The target is a hemerythrin domain-containing protein from Rhodocyclales.

Target sequence: MRKLPLRLKHLSQEHRAALLLSAAGRDAMPQDDSDLPSFVKGVCTIFQQEMEPHFQEEERHVLPRLRELGRDDLADRTLAEHNQMRALITQMGEAPTSAMVRDFSTVLQGHVEFEEGVVWDVLESSRDLVLNEA

Starting minibinder sequence: MSFDANDEKFYRLLLIVIRLLIRFFEVFIEIMENNGDKELAERLIELLEEFLKVVLGRTGMPSWVEKFIRVMFKFNKDDMDDFEDEDDE

Folding the sequences together gives this model.
Amino acid sequence: MRKLPLRLKHLSQEHRAALLLSAAGRDAMPQDDSDLPSFVKGVCTIFQQEMEPHFQEEERHVLPRLRELGRDDLADRTLAEHNQMRALITQMGEAPTSAMVRDFSTVLQGHVEFEEGVVWDVLESSRDLVLNEA
Amino acid sequence: MSFDANDEKFYRLLLIVIRLLIRFFEVFIEIMENNGDKELAERLIELLEEFLKVVLGRTGMPSWVEKFIRVMFKFNKDDMDDFEDEDDE
Repeated sequence: MRKLPLRLKHLSQEHRAALLLSAAGRDAMPQDDSDLPSFVKGVCTIFQQEMEPHFQEEERHVLPRLRELGRDDLADRTLAEHNQMRALITQMGEAPTSAMVRDFSTVLQGHVEFEEGVVWDVLESSRDLVLNEA
Repeated sequence: MSFDANDEKFYRLLLIVIRLLIRFFEVFIEIMENNGDKELAERLIELLEEFLKVVLGRTGMPSWVEKFIRVMFKFNKDDMDDFEDEDDE
């Protein structure tokens, strides 16, 4: 079991909600196009209330630590993926399509896997005391 | 009662249900990690799912909501199956 700083442990717990949203975007997709707008708005609503604050906490507290460790590459990728998802959510809100929900779900799952598999490893190795104060 | 896709009340209810389920699943997993009674916990989860089906069916929610809830419970069940067996029975 990975031993994480307290803030990363908190953020990692929130990744379970992200994976649920990703799974729902793939597996709860309505077959009837008349239901698609309400489903998409449901996905967007959950993103704005659950994921947007999570991304903001990462951008405020995690990305600066990655840059201090000389890992601008990881910080830049994290921010780019956050902004990619924000753009998809905006596009879905303007013109909902099943393809956009599938794209969003795929990007979200890959992003969580990137953070859990790569970013967390780097931060755990650093023993960052500020991240332990979560 | 039926809900319109643009009904803000529907989306607030949906969010409340989802937040409660996520918190309940987190507590349930923590109990399992501390050598809790797995069979009792599974029965409580099944009762919660039946309760939500009744409540949501009475609200006239779109059919995708029930499917969404089913995905959430399936996701939790898959997490439980990955858990080490520390059965106290």

All structures and binding effects here are computed predictions, not measurements.

## Variant 1

The predicted outcome for phenylalanine 75 to isoleucine and aspartate 79 to arginine, against the starting design as reference, is a large loss. In binder helix 3, Phe75 covers target Leu19 and Leu20, and Asp79 forms a salt bridge with target Arg16. The variant has no reliable pose, perhaps because two arginines now repel.

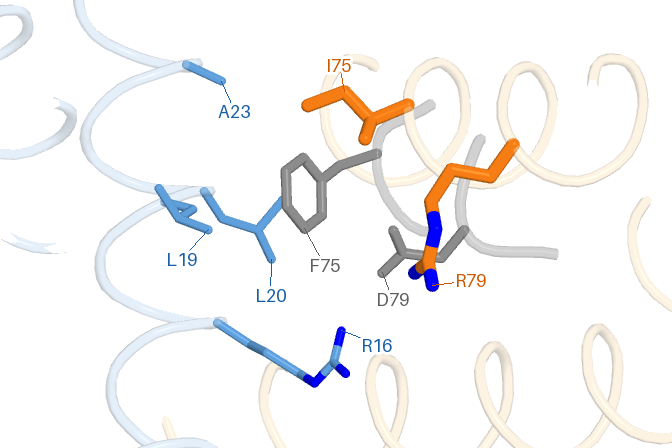
Phenylalanine 75 to isoleucine and aspartate 79 to arginine (old side chains gray, new orange), with target Arg16, Leu19 and Leu20 in blue. Each close-up shows one of several predicted models, with close polar atoms joined by dashes; the text goes by what most predictions agree on, which may be fewer bonds.

## Variant 2

With alanine 5 to proline and valine 71 to isoleucine, the binder is predicted to grip much worse. Ala5 only grazes target Ser38, while Val71 sits against target Ala23, Ala24 and Asp27. No dependable pose emerges. Proline may disturb helix 1, or isoleucine may crowd a close fit.

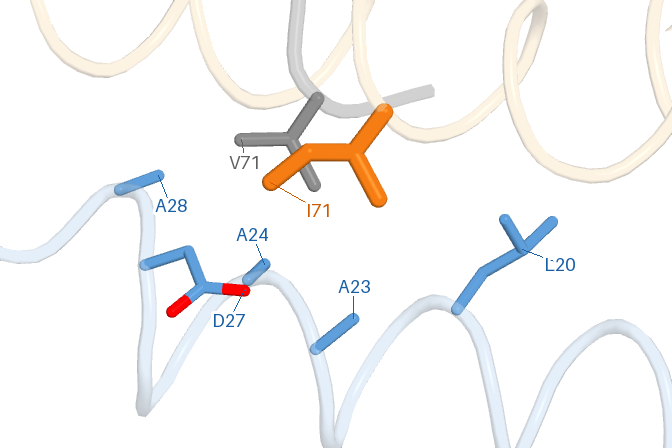
Valine 71 to isoleucine, with target Ala23, Ala24 and Asp27.

## Variant 3

Changing arginine 19 to asparagine and lysine 67 to arginine leaves modelled binding about level. Position 19, in helix 1, gives up a hydrogen bond to target Gln49 and trades its salt bridge with target Glu50 for a hydrogen bond. Position 67, in helix 3, shifts its backbone hydrogen bond from target Met29 to Ala28. These polar contacts seem adaptable.

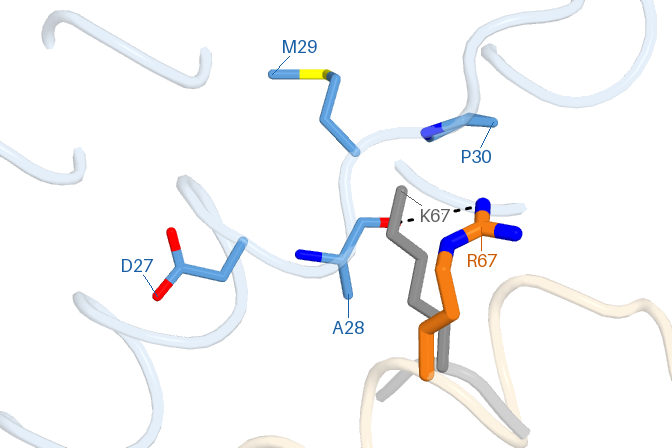
Lysine 67 to arginine, with target Ala28 and Met29.

## Variant 4

If the binder takes isoleucine 18 to arginine, isoleucine 29 to aspartate and valine 71 to arginine, it is expected to bind far less strongly. The new residues form salt bridges with target Glu50, Arg16 and Asp27, respectively. However, the pose shifts, and binder Met72 leaves target Leu20. Charge pairs apparently cannot repay replacing three hydrophobic side chains.

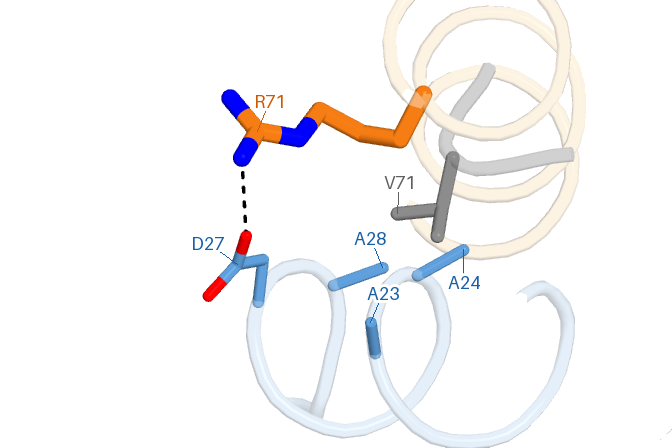
Valine 71 to arginine, with target Ala24 and Asp27.

## Variant 5

Together, glutamate 8 to arginine, leucine 15 to isoleucine and glutamate 26 to lysine greatly hinder predicted binding. Of these helix 1 residues, only Leu15 makes substantial contact, with target Ile46 and Gln49. The variant finds no trustworthy pose, and the old contacts do not reveal why.

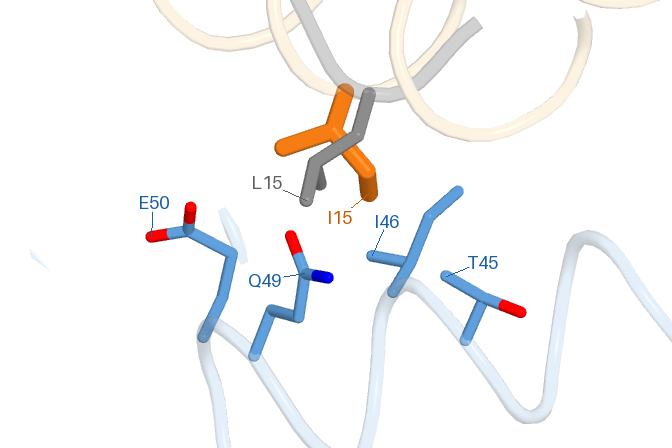
Leucine 15 to isoleucine, with target Ile46 and Gln49.

## Variant 6

The computed outcome for isoleucine 22 to leucine is a gain. This helix 1 position keeps its contact with target Ala17 and adds target Glu50. Leucine branches farther from the backbone, which may improve its reach and suit the helix. This variant becomes the reference.

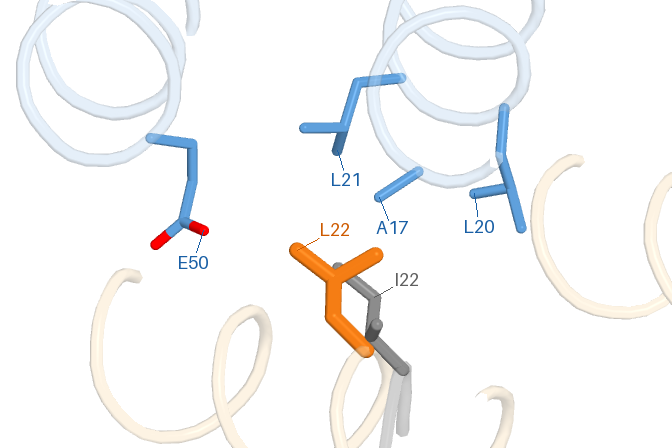
Isoleucine 22 to leucine, with target Ala17 and Glu50.

## Variant 7

With leucine 15 to isoleucine and asparagine 76 to glutamine, the binder is predicted to grip better. Either side chain at 15 meets target Thr45, Ile46 and Gln49. In helix 3, Asn76 has no steady partner in the reference, and Gln76 merely brushes target Leu20. These contacts hardly explain the gain, but both mutations carry forward.

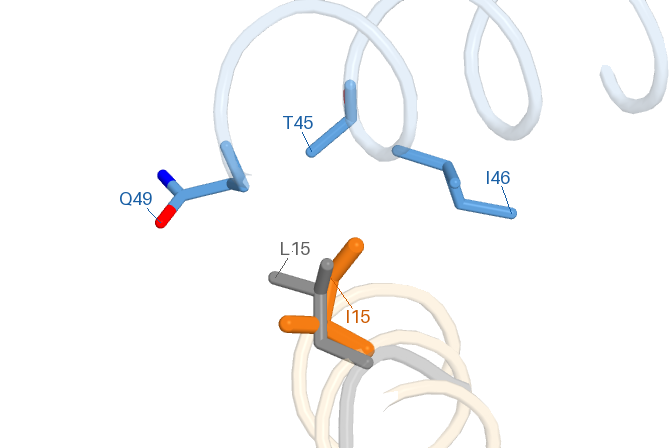
Leucine 15 to isoleucine, with target Thr45, Ile46 and Gln49.

## Variant 8

Changing tyrosine 11 to phenylalanine, valine 17 to alanine and aspartate 79 to histidine pushes modelled binding sharply downward. In helix 1, the ring at 11 stays on target Lys41 and Gly42, while position 17 has no steady contact. His79 reduces the salt bridge with target Arg16 to a hydrogen bond, and binder Leu14 loses target Gly42 and Ile46. Either change could contribute.

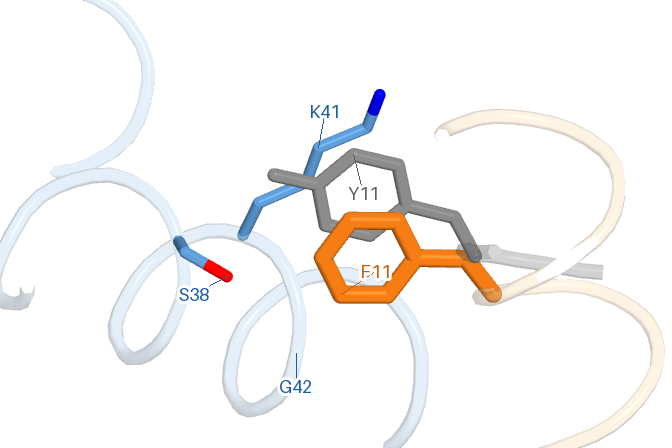
Tyrosine 11 to phenylalanine, with target Ser38, Lys41 and Gly42.

## Variant 9

Given isoleucine 15 to leucine and lysine 67 to glutamine, the binder is expected to bind less strongly. Both positions keep their partners, but binder Leu14 loses target Gly42 and Ile46, and binder Leu22 loses target Glu50. The cost may lie in this looser helix 1 packing.

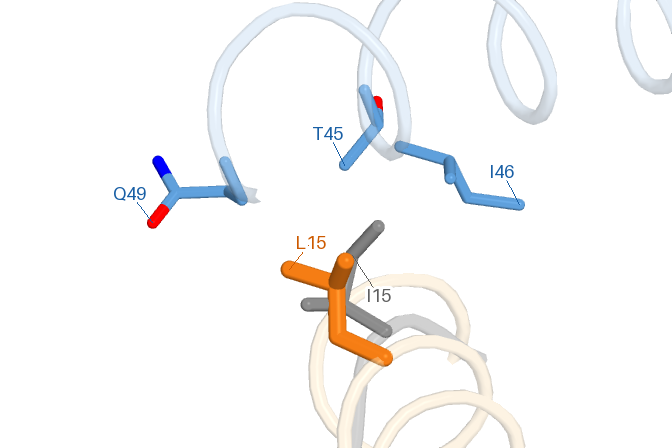
Isoleucine 15 to leucine, with target Thr45, Ile46 and Gln49.

## Variant 10

Together, tyrosine 11 to arginine and leucine 14 to valine severely hinder predicted binding. The original pair covers target Lys41, Gly42 and Ile46, and the variant has no reliable pose. Arginine may be repelled by Lys41, and valine may be too short to reach Ile46.

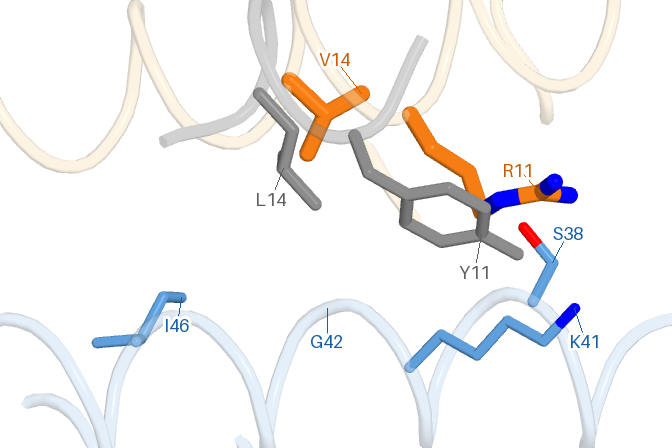
Tyrosine 11 to arginine and leucine 14 to valine, with target Lys41, Gly42 and Ile46.

## Variant 11

The predicted outcome for aspartate 7 to glutamate, tyrosine 11 to phenylalanine and aspartate 79 to histidine is a loss. The longer Glu7, in helix 1, gains a salt bridge with target Lys41, and Phe11 keeps the ring's contacts. But His79 gives up the bridge to target Arg16, and binder Leu14 and Ile18 leave target Ile46, which may outweigh the new pairing.

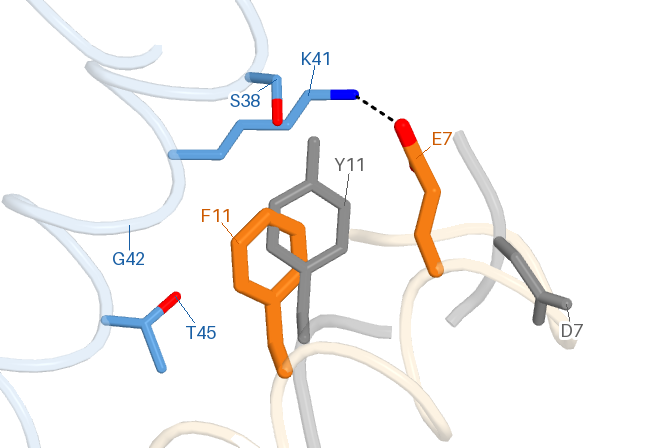
Tyrosine 11 to phenylalanine and aspartate 7 to glutamate, with target Lys41 and Gly42.

## Variant 12

With tyrosine 11 to phenylalanine alone, the binder is predicted to grip much worse. The ring still meets target Lys41 and Gly42, but the pose shifts. Binder Leu14 loses its packing, and binder Lys67 loses a hydrogen bond to the backbone of target Asp27. The hydroxyl has no steady bond in the reference, so its importance here is unexplained.

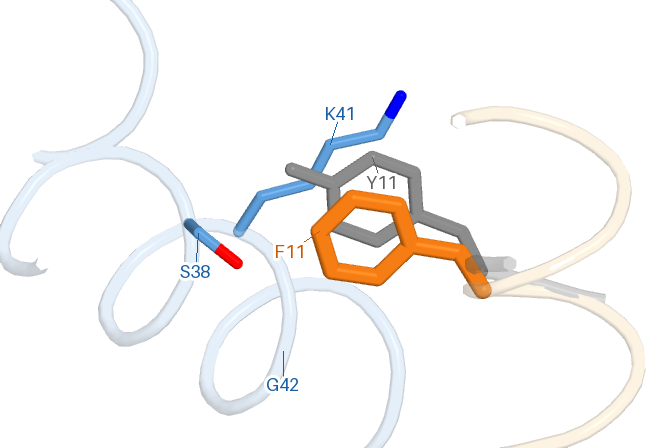
Tyrosine 11 to phenylalanine, with target Lys41 and Gly42.

## Variant 13

Changing tyrosine 11 to phenylalanine, isoleucine 18 to leucine and phenylalanine 25 to aspartate pushes modelled binding upward. Along helix 1, Phe11 adds target Thr45, and position 18 moves from target Ile46 to Ala17, Leu20 and Glu50. Position 25 exchanges packing on Leu20 for a salt bridge with target Arg16, while binder Leu21 picks up Leu20.

Since Phe11 alone is unfavorable, the gain presumably depends on one or both companions. All three enter the reference.

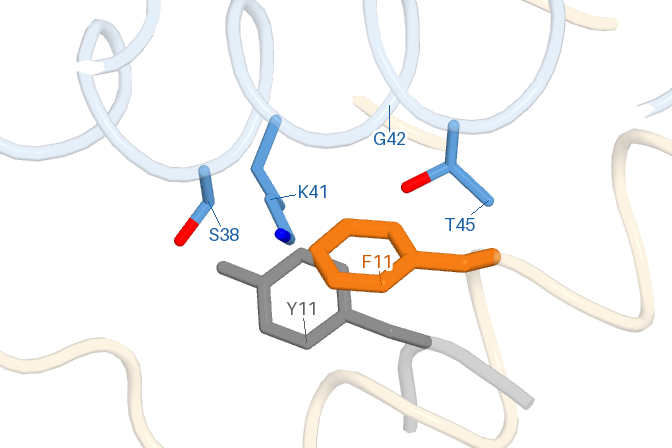
Tyrosine 11 to phenylalanine, with target Lys41, Gly42 and Thr45.

## Variant 14

If the binder takes lysine 67 to asparagine, phenylalanine 68 to methionine and phenylalanine 75 to alanine, it is expected to bind about as strongly. Asn67 still hydrogen-bonds to the target backbone. Met68 keeps target Phe39 and adds Ala28, but drops Ala24, Val43 and Ile46. Ala75 only skims target Leu20 and Ala23. Helix 3 appears to tolerate smaller side chains here, and the reference stays.

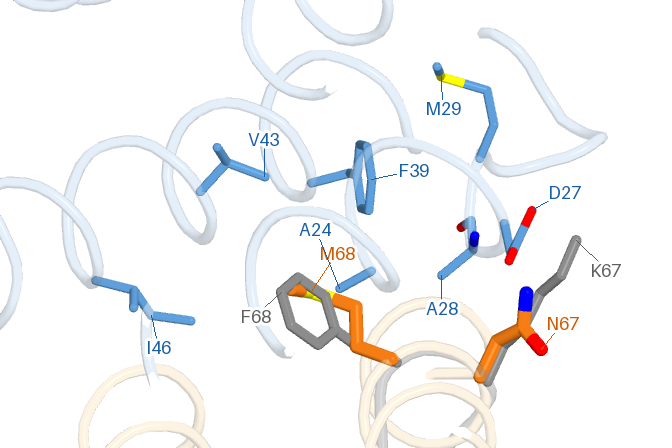
Phenylalanine 68 to methionine and lysine 67 to asparagine, with target Ala24, Ala28 and Phe39.

## Variant 15

Together, leucine 14 to methionine and aspartate 79 to histidine hinder predicted binding. Met14 rests on target Ile46, which Leu14 now only grazes. His79 lies against target Arg16 without aspartate's salt bridge. That lost charge pairing is a plausible cause, though it is not tested alone.

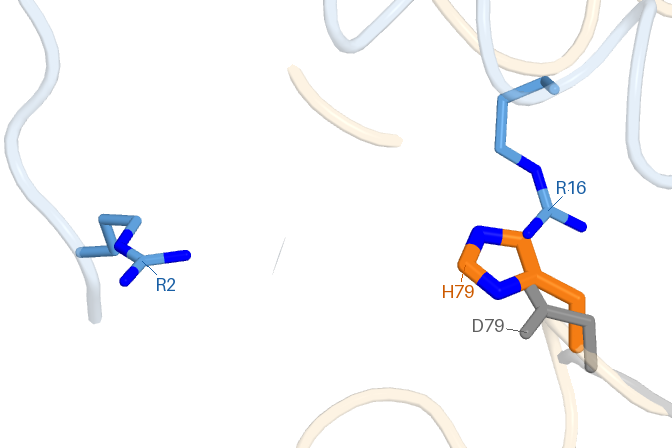
Aspartate 79 to histidine, with target Arg2 and Arg16.

## Variant 16

The computed outcome for isoleucine 15 to leucine alone is a wash. Leucine adds target Thr45 and Ile46 to the contact with Gln49, without evident benefit. Either isomer seems to serve in this setting, and Ile15 stays.

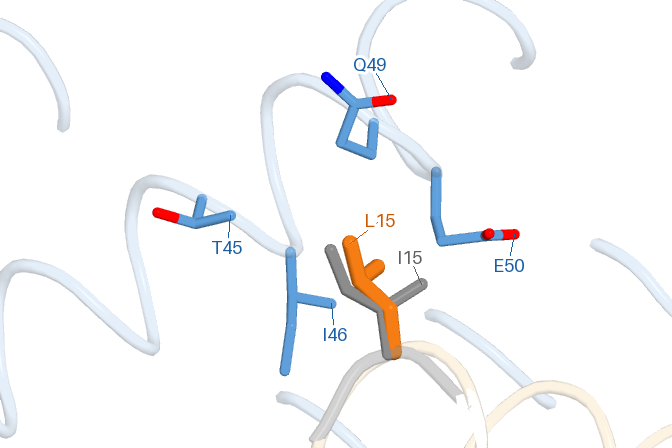
Isoleucine 15 to leucine, with target Thr45, Ile46 and Gln49.

## Variant 17

With lysine 67 to glutamine, phenylalanine 75 to alanine and glutamate 89 to glutamine, the binder is predicted to grip about the same. Gln67 keeps target Ala28 but loses the backbone hydrogen bond to Met29. Ala75 gives up most packing around target Leu20, and the terminal position 89 has no steady contact. The lost interactions appear dispensable, and the reference is unchanged.

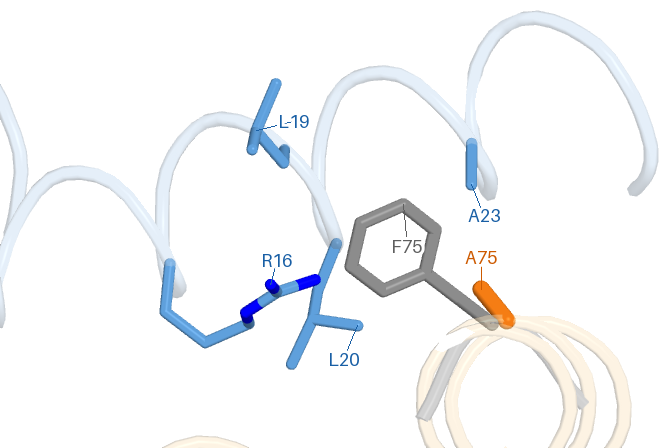
Phenylalanine 75 to alanine, with target Leu19, Leu20 and Ala23.

## The final design

The best design is variant 13, predicted to bind far better than the start. It carries the binder substitutions Phe11, Ile15, Leu18, Leu22, Asp25 and Gln76.

Final sequence: MSFDANDEKFFRLLIIVLRLLLRFDEVFIEIMENNGDKELAERLIELLEEFLKVVLGRTGMPSWVEKFIRVMFKFQKDDMDDFEDEDDE

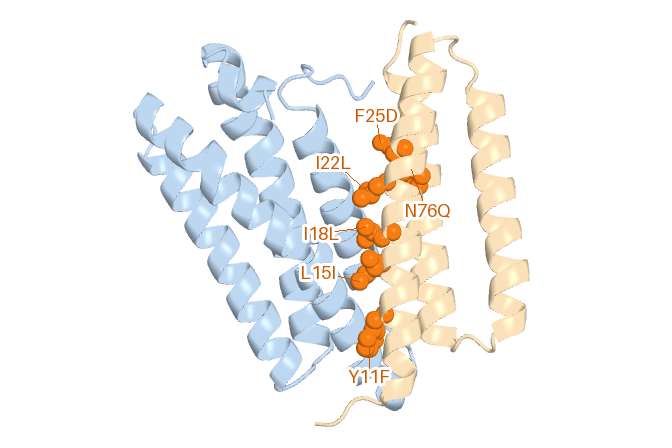
The final complex, with the target pale blue, the binder pale orange and side chains that differ from the start as orange spheres.

## What the target wants

The predictions favor hydrophobic packing from two binder helices. Helix 1 supplies leucines at 18, 21 and 22 around target Ala17 and Leu20, isoleucine or leucine at 15 against target Gln49, and an aromatic ring at 11 over target Lys41 and Gly42. Phenylalanine at 11 is favorable only alongside Leu18 and Asp25. Helix 3 places Trp64 and Phe68 on target Phe39, the compact Val71 by target Ala23, and Met72 on target Leu20.

Target Arg16 appears to want acidic partners, here binder Asp25 and Asp79, with Gln76 adding a hydrogen bond. Binder position 67 accepts several polar side chains, 19 seems to accept arginine or asparagine opposite target Glu50, and 75 can shrink to alanine.

The predictions argue against removing the charge at 79, enlarging Val71, placing arginine at 11 or trading several hydrophobic residues for charged ones at once, though each of these is tested only in combination with other mutations.